# Reading a Binder Interface on a DsrE/DsrF-like Protein

## The acid beside the greasy patch

One glutamate stands out on this target. It sits on a helix among small and greasy neighbors, so a binder has to cover an oily surface and also deal with a negative charge. The target is a DsrE/DsrF-like family protein from Bacillota, and the sequence shown may be one domain of it. Every structure and every outcome below is computed, not measured.

Target sequence: MKVIYHIDETDRWPLVLGNVKNMNAYYKEAKENCMIEVLANSAAVEGYALSSPEHETAMKTLSEEGIRFAACGNALKGTGLTKADIFDFVTVVPAGVVELAERQAEGYAYIRP

Starting binder: QHLEGFSPKQQKFIRAIERMADRGIPGVEEEVEEAIQYYEDNLEEEPEEEQAEIAEQIEALKEALALLRAKRRRRKHQ

Modelled complex:
């Protein structure tokens, strides 16, 4: 199973993280492989900011379990954030729409809660 | 004939962009425009061996952009 979650609004983080946590737990219980990525663009990249650590512990725990967290570089620039301003486990990609489309071309299911 | 010159992977890529726009995902057209600009601005700074692949990505993005713009015009004609 391969899934990419898309978040583009900051107040959606609790919903997205809850969905990711539940999906990860389901496939671990089933002893099946599941590749999960979360791509944030627009204002949602602020959820990765060191200055707003509300979700850091949940994201770090999920990252340690193999969940990939990615941020759109253009969105970071637009919000005034650099790689140094966000959690160190977050991967920066140049363009969020390209990342979303490339994963789907590779057979990832696309979910935007 | 729009997609005839693109590989199967490129066709899937272009269709994924179209599907996101068709579902009403905000900002897809603008992000495609920004991605094209980013890759064109940085193409000559990439290793020469990667430039051909980046140029192919730009071509796929330009086709996706053309399709998005054509659909937007059809939805607004009249």
């Amino acid at each position: 199973m391969k899934v990419i979650y898309h978040i583009d609004e900051t107040d959606r983080w609790p919903l997205v993280l809850g969905n990711v946590k539940n999906m990860n737990a389901y496939y671990k219980e089933a002893k099946e492989n599941c590749m999960i990525e979360v791509l944030a663009n627009s204002a949602a990249v602020e959820g990765y900011a060191l200055s707003s650590p509300e979700h850091e512990t949940a994201m770090k725990t999920l990252s340690e379990e193999g969940i990939r967290f990615a941020a759109c570089g253009n969105a970071l620039k637009g919000t005034g954030l650099t790689k140094a301003d966000i959690f160190d486990f977050v991967t920066v990609v140049p363009a969020g729409v390209v990342e979303l489309a490339e994963r789907q071309a590779e057979g990832y299911a696309y979910i935007r809660p | 004939q729009h997609l005839e010159g693109f590989s199967p992977k490129q066709q899937k890529f272009i269709r994924a962009i179209e599907r996101m726009a068709d579902r009403g995902i905000p900002g897809v057209e603008e992000e495609v425009e920004e991605a094209i600009q980013y890759y064109e601005d940085n193409l000559e700074e990439e290793p020469e061996e990667e430039q051909a692949e980046i140029a192919e990505q730009i071509e796929a993005l330009k086709e996706a952009l053309a399709l998005l713009r054509a659909k937007r015009r059809r939805r607004k004609h009249q």

The glutamate is the target's E102. Around it lie V98, A101, Q104 and A105, with the loop residues P94 and V97 nearby. Further off are N41, D8, Y110 and R112. The binder is a 78-residue minibinder with three helices. In the starting model, F13 on helix 1 covers V98, A101 and E102, helix 2 places E31 by N41 and V97, and on helix 3 Q57 hydrogen-bonds to E102 while L61 rests against V98. This design is the first incumbent. Each mutant is compared with the incumbent of its moment.

## Helix 1 and helix 2 against the patch

I'd welcome your opinion on whether F13V, A16I, E31T and V32T (written in full as F13→V, A16→I, E31→T, V32→T) together push the affinity of the binder up or down.

Prediction: Down, by a wide margin; the incumbent stays. In the incumbent, F13 covers V98, A101 and E102, A16 sits on A101 and Q104, E31 hydrogen-bonds to N41 and to the backbone of V97, and V32 touches V97. The mutant's modelled pose is too uncertain to show what replaces these contacts. Valine is smaller than phenylalanine and may cover the patch less well, but four swaps share the result.

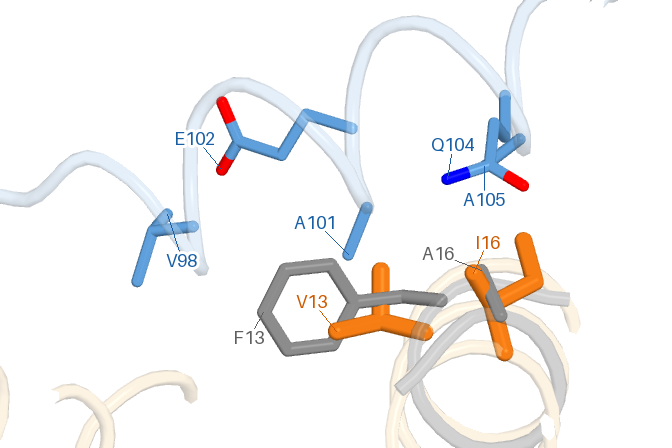
Close-up of A16→I and F13→V, with old side chains gray, new ones orange, and the target's V98, A101, E102, Q104 and A105 blue. Here and below, any dashes link polar atoms that lie close in one sampled model; the text goes by what most predictions agree on, which may be fewer bonds.

What happens to binding if we go with Y39→F, on helix 2?

Prediction: Nothing much; it's roughly unchanged, and the incumbent stays. Y39 only grazes the target's P94 and V98, and F39 still grazes V98. The swap removes a hydroxyl and keeps the ring, so that hydroxyl probably does little here.

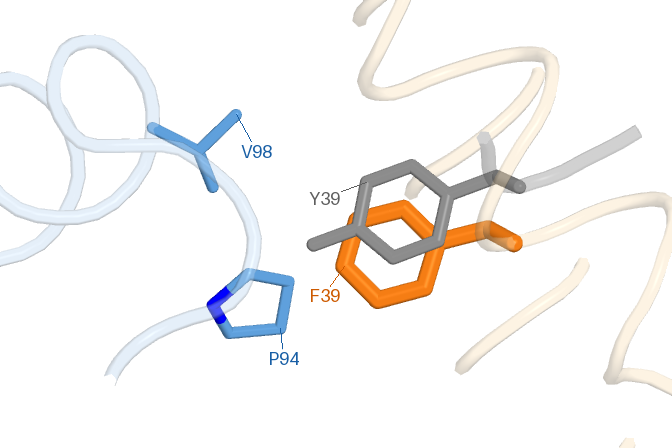
Close-up of Y39→F near the target's P94 and V98.

Would the mutant with K12→Y, F13→A, E31→D and L61→N bind the target less well than the incumbent?

Prediction: Yes, far less well; the incumbent stays. Y12 keeps A105 and adds Q104, and D31 trades N41 for N74 while bonding to the backbone of G96 and V97. But A13 holds only A101, and N61 merely brushes V98, where L61 had rested firmly. Nearby, A16 loses Q104, and M20 and I25 leave Y110. A likely factor is that V98 loses greasy cover from two sides, though no single swap can be blamed.

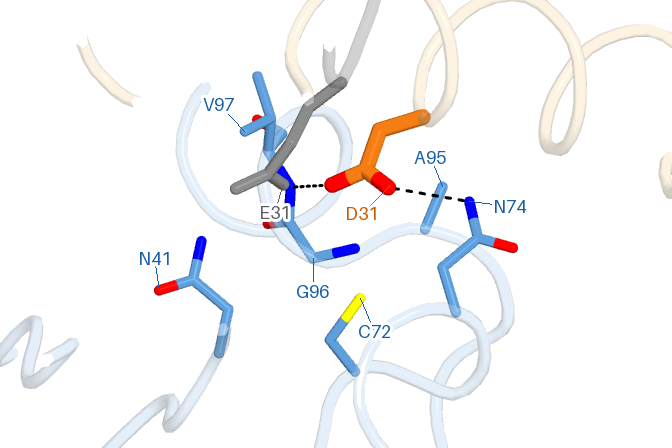
Close-up of E31→D near the target's N41, C72, N74, A95, G96 and V97.

Is the mutant with F13→R, I25→M, E34→Q and Y38→F a poorer binder of the target than the incumbent?

Prediction: Yes, a much poorer binder; the incumbent stays. Before the swaps, F13 covers V98, A101 and E102, I25 in the loop after helix 1 lies on Y110 and R112, E34 skims N74, and Y38 sits on P94. The new pose is not reliable enough to read. A charged arginine may suit the greasy surface by V98 and A101 poorly, but the four swaps are not separated.

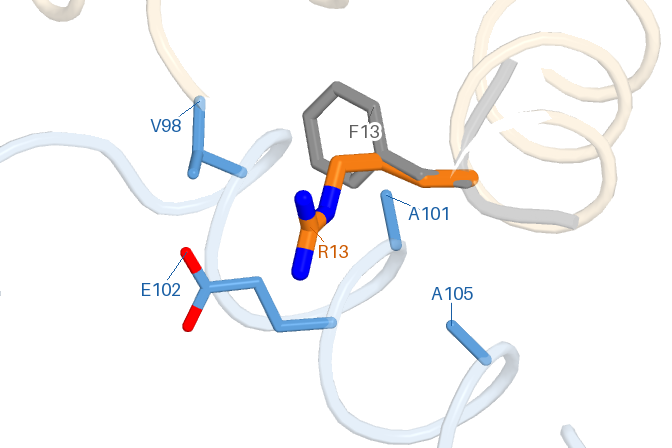
Close-up of F13→R near the target's V98, A101, E102 and A105.

## Helix 3 across from E102

Identify the impact of Q57→K on the binding strength of this binder.

Prediction: Binding strength increases, and K57 is carried forward in a new incumbent. Q57, on helix 3, hydrogen-bonds to E102; K57 forms a salt bridge with it instead. This is the only swap, so the gain belongs to it. The likely reason is charge: a positive side chain answers the target's acid better than a neutral one.

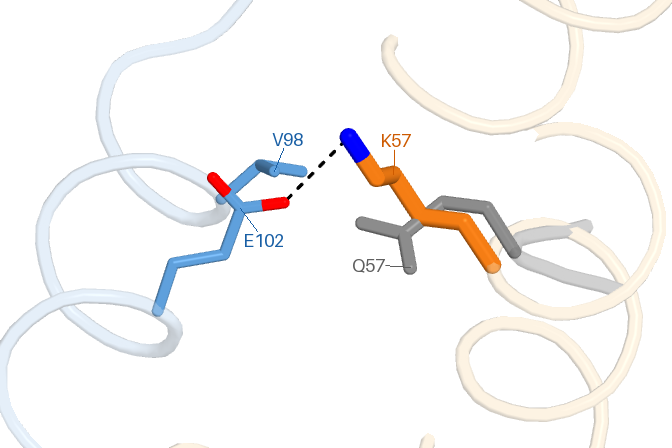
Close-up of Q57→K near the target's V98 and E102.

I'd welcome your opinion on whether K12→R, R23→N, I25→A and K57→R together push the affinity of the binder up or down.

Prediction: Up, and all four swaps join the incumbent. R12 still covers A105 and now hydrogen-bonds to its backbone. R57 keeps the salt bridge with E102 and also rests against V98. N23 shifts from skimming Y110 to skimming R112, A25 gives up the firmer contact I25 had with Y110 and R112, and P26 settles on D8. The two arginines plausibly help, since each keeps its positive charge and gains a contact, but the gain can't be divided among the swaps.

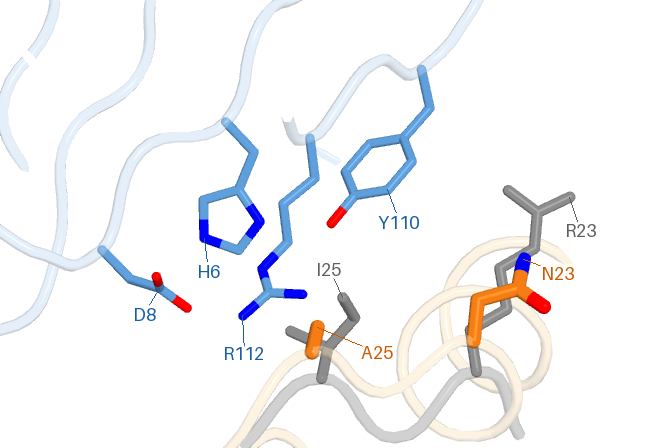
Close-up of I25→A and R23→N near the target's H6, D8, Y110 and R112.

## Helix 1, its following loop, and E31

What happens to binding if we go with R12→F, F13→Y, G24→A and Y38→D?

Prediction: Binding gets much weaker, and the incumbent stays. R12 holds A105 and its backbone, F13 covers V98, A101 and E102, G24 in the loop skims R112, and Y38 lies on P94. No trustworthy pose shows the new contacts. One plausible cost is that phenylalanine at 12 cannot make the side-chain hydrogen bond that R12 makes, but the other three swaps are equally open to blame.

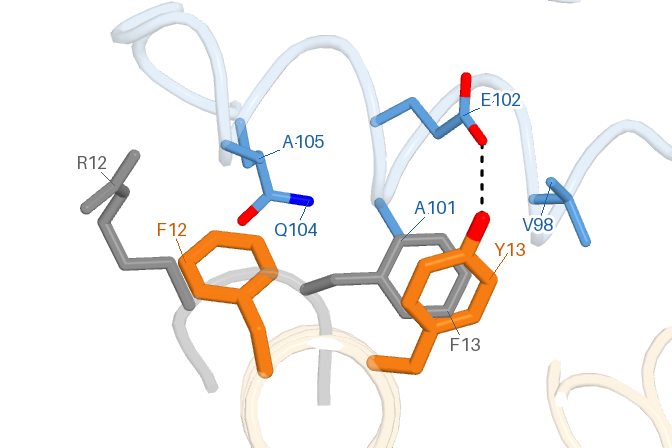
Close-up of F13→Y and R12→F near the target's V98, A101, E102, Q104 and A105.

Would the mutant with K9→L, A16→H, I17→V and E31→I bind the target less well than the incumbent?

Prediction: Yes, far less well; the incumbent stays. K9 lightly touches A105 and E106, A16 sits on A101 and Q104, I17 on A101, and E31 hydrogen-bonds to N41 while resting on V97. The model gives no dependable placement for the replacements. Isoleucine at 31 has no polar group to offer N41, which may contribute, though the swaps come as a set.

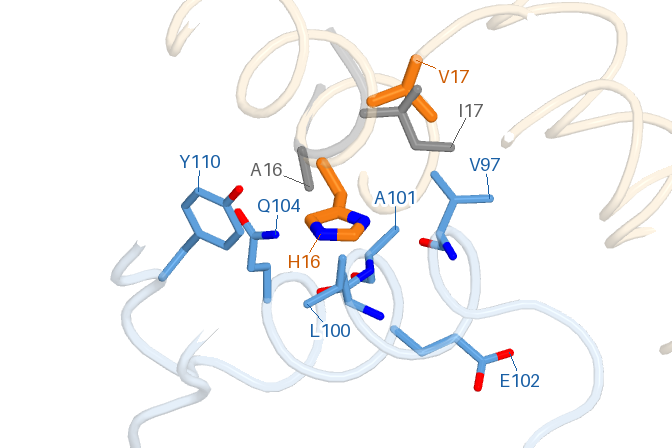
Close-up of A16→H and I17→V, laid onto the earlier design's pose, near the target's V97, L100, A101, E102, Q104 and Y110.

Is the mutant with G24→N, E31→Y, V32→T and R57→Q a poorer binder of the target than the incumbent?

Prediction: Yes, a far poorer binder; the incumbent stays. Y31 finds new partners, hydrogen-bonding to D8 and S42 and lying on N41 and V97. Elsewhere contacts thin out: T32 only skims V97, N24 has no lasting contact, and Q57 loses the salt bridge and just brushes V98 and E102. P26 moves from D8 to R112. Losing the positive charge opposite E102 probably hurts, although its share is not isolated.

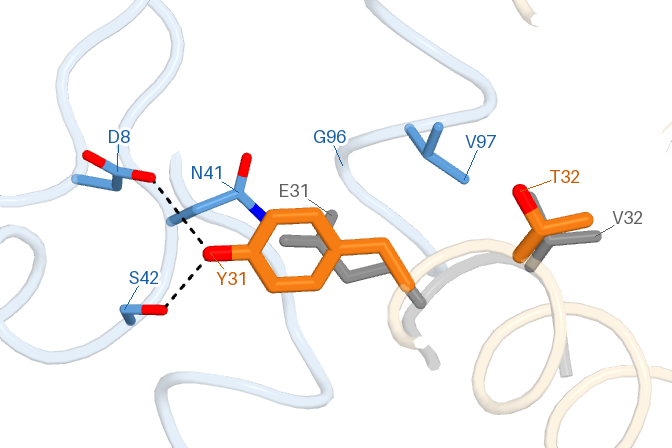
Close-up of E31→Y and V32→T near the target's D8, N41, S42, G96 and V97.

## The loop near D8 and R112

Identify the impact of Q1→N, P26→L, E31→D and A52→E, made together, on the binding strength of this binder.

Prediction: Binding strength increases, and all four swaps are carried forward. L26, in the loop after helix 1, hydrogen-bonds through its backbone to D8 and rests on D8 and E9, where P26 touched only D8. G24 also gains a backbone hydrogen bond to R112. D31 keeps E31's contacts with N41 and V97. Positions 1 and 52 have no steady contact before or after. Proline's backbone is limited in hydrogen bonding and leucine's is not, which may explain part of the gain.

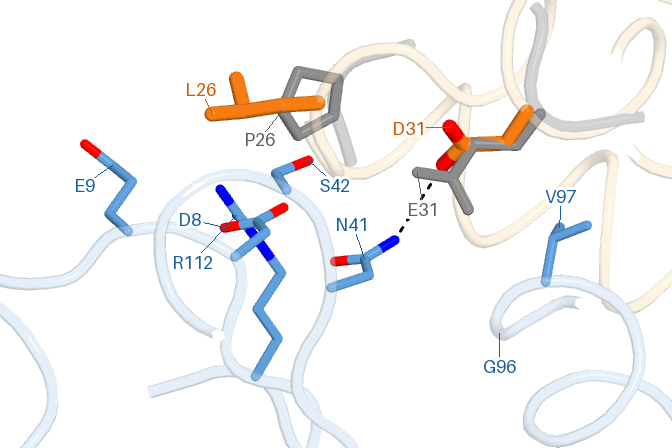
Close-up of P26→L and E31→D near the target's D8, E9, N41, S42, G96, V97 and R112.

I'd welcome your opinion on whether A25→M, L26→P, D31→E and V32→L together push the affinity of the binder up or down.

Prediction: Down, plainly; the incumbent stays. Some contacts grow: M25 covers H6, V97 and L100, and E31 adds a hydrogen bond to the backbone of V97 while keeping N41. L32 stays on V97 as V32 did. But P26 only skims D8 and R112, the backbone bonds from positions 26 and 24 vanish, and R57 leaves V98. The lost loop bonds may outweigh the added greasy contact, but that is an inference about a group of swaps.

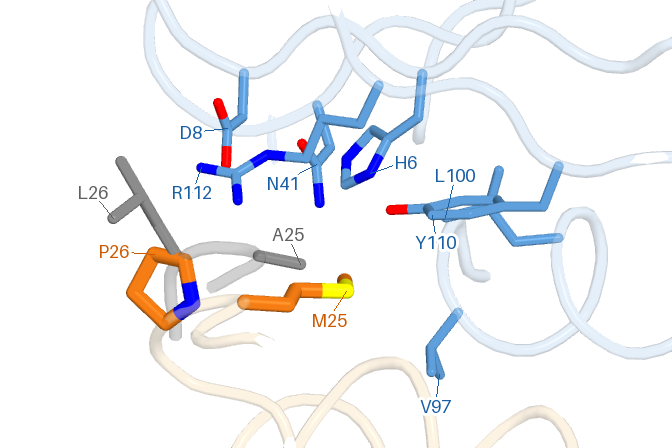
Close-up of A25→M and L26→P near the target's H6, D8, N41, V97, L100, Y110 and R112.

What happens to binding if we go with F13→A, A16→L, L26→Y and L61→Q?

Prediction: Binding gets much weaker, and the incumbent stays. F13 covers V98, A101 and E102, A16 touches A101 and Q104, L26 holds D8 and E9, and L61 rests on V98. The new pose is too unsure to interpret. Alanine is probably too small to fill F13's role, but the result belongs to all four swaps.

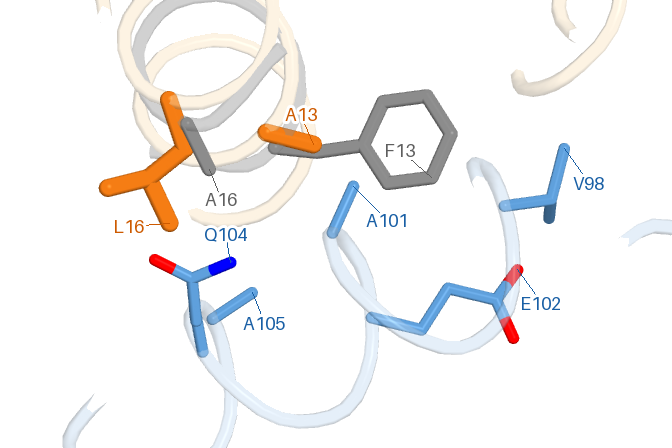
Close-up of A16→L and F13→A near the target's V98, A101, E102, Q104 and A105.

## Helix 2 at P94, and its neighbors

Would the Y38→F mutant bind the target less well than the incumbent?

Prediction: No, about as well; the incumbent stays. Y38 lies against P94, and F38 does the same. The ring appears to matter more than the hydroxyl, which the swap removes at no clear cost.

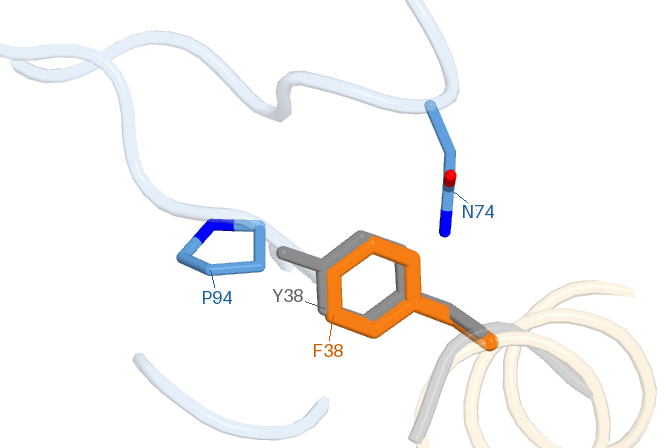
Close-up of Y38→F near the target's N74 and P94.

Is the mutant with A16→L, V32→L, Y39→L and R57→E a poorer binder of the target than the incumbent?

Prediction: Yes, a far poorer binder; the incumbent stays. E57 now places a negative charge near E102, where R57 had made a salt bridge. L16 keeps Q104 but trades A101 for A105, L32 stays on V97, and L39 loses its light touch on the target. I17 moves from A101 to V97, M20 reaches A101, and N23 gains a backbone hydrogen bond to R112. Repulsion between like charges is a likely contributor, though not an isolated one.

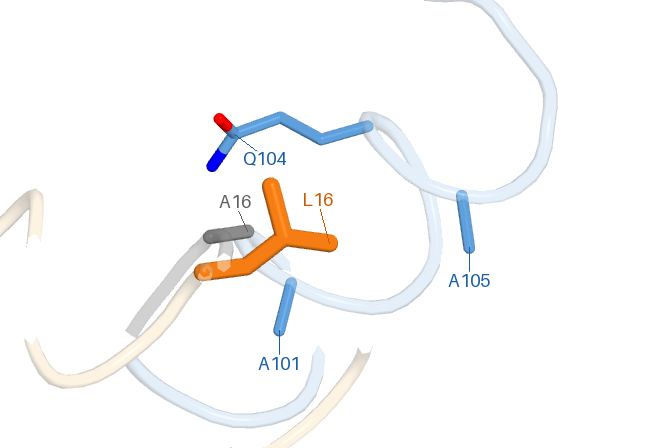
Close-up of A16→L near the target's A101, Q104 and A105.

## The aromatic position on helix 1, and beyond

Identify the impact of F13→W on the binding strength of this binder.

Prediction: Binding strength decreases sharply, and the incumbent stays. W13 still covers A101 and E102 and even hydrogen-bonds to E102, while K9 gains a salt bridge with E102. What disappears is the contact with V98. As the only swap, it carries the whole loss. Tryptophan's larger side chain may fit this spot poorly, though the contacts alone don't fully explain so large a drop.

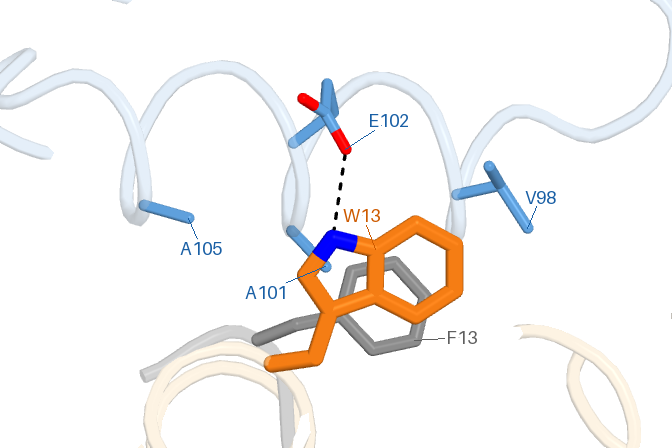
Close-up of F13→W near the target's V98, A101, E102 and A105.

I'd welcome your opinion on whether I17→V, D31→S, Y39→L and L61→F together push the affinity of the binder up or down.

Prediction: Down, by a wide margin; the incumbent stays. S31 remains on V97 but loses the hydrogen bond to N41. V17 only skims A101, L39 has no steady contact, and F61 still rests on V98. Elsewhere, F13 leaves V98, and G24 and L26 lose their backbone bonds to R112 and D8, while K9 gains A105 and M20 gains A101. Serine lacks aspartate's charge and is a weaker match for N41, perhaps one cause among several.

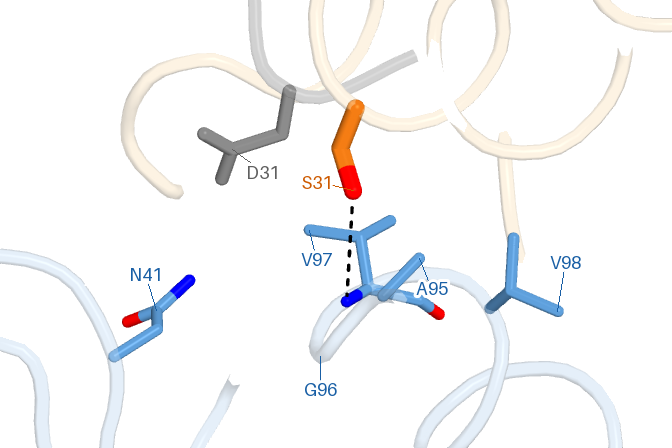
Close-up of D31→S near the target's N41, A95, G96, V97 and V98.

## What this target wants from a binder

The last incumbent is the overall best, predicted to bind far better than the start. It carries Q1→N, K12→R, R23→N, I25→A, P26→L, E31→D, A52→E and Q57→R.

Final binder: NHLEGFSPKQQRFIRAIERMADNGALGVEEDVEEAIQYYEDNLEEEPEEEQEEIAERIEALKEALALLRAKRRRRKHQ

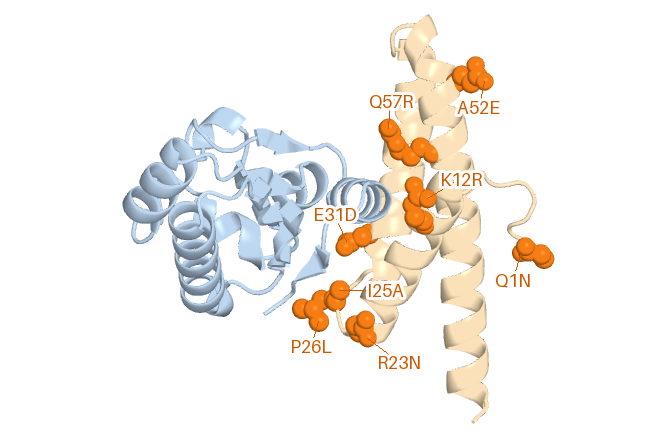
The whole final complex, with the target pale blue, the binder pale orange, and side chains that differ from the start shown as orange spheres.

The clearest lesson concerns E102. The predictions favor a positive side chain at binder position 57: lysine beats glutamine on its own, and arginine arrives within a further gain. Mutants with glutamine or glutamate put back there fare far worse, though other swaps accompany them.

Position 13 favors phenylalanine, over V98, A101 and E102. Tryptophan alone is predicted to cost a great deal, and valine, alanine, arginine and tyrosine appear only in mutants that fall far behind.

Other positions call for more caution. At 12, arginine beside A105 comes with a gain, while tyrosine and phenylalanine occur in losing groups. At 16, every larger replacement for alanine sits in a losing group, so small looks safer. At 61, leucine on V98 is the sensible default, since asparagine, glutamine and phenylalanine are never tested alone. At 32, valine on V97 is likewise the one to keep until a swap is tested by itself.

At 31, an acid that reaches N41 is a reasonable choice, but glutamate against aspartate is unresolved. In the loop, leucine at 26 is favored over proline, with its backbone bond to D8 a plausible reason. At 38, an aromatic ring on P94 suffices, with or without the hydroxyl, and at 39 tyrosine and phenylalanine are predicted to be equivalent.

What to avoid, then, is a negative charge facing E102, a poor fit at 13, and trading away the loop's backbone bonds for extra greasy contact.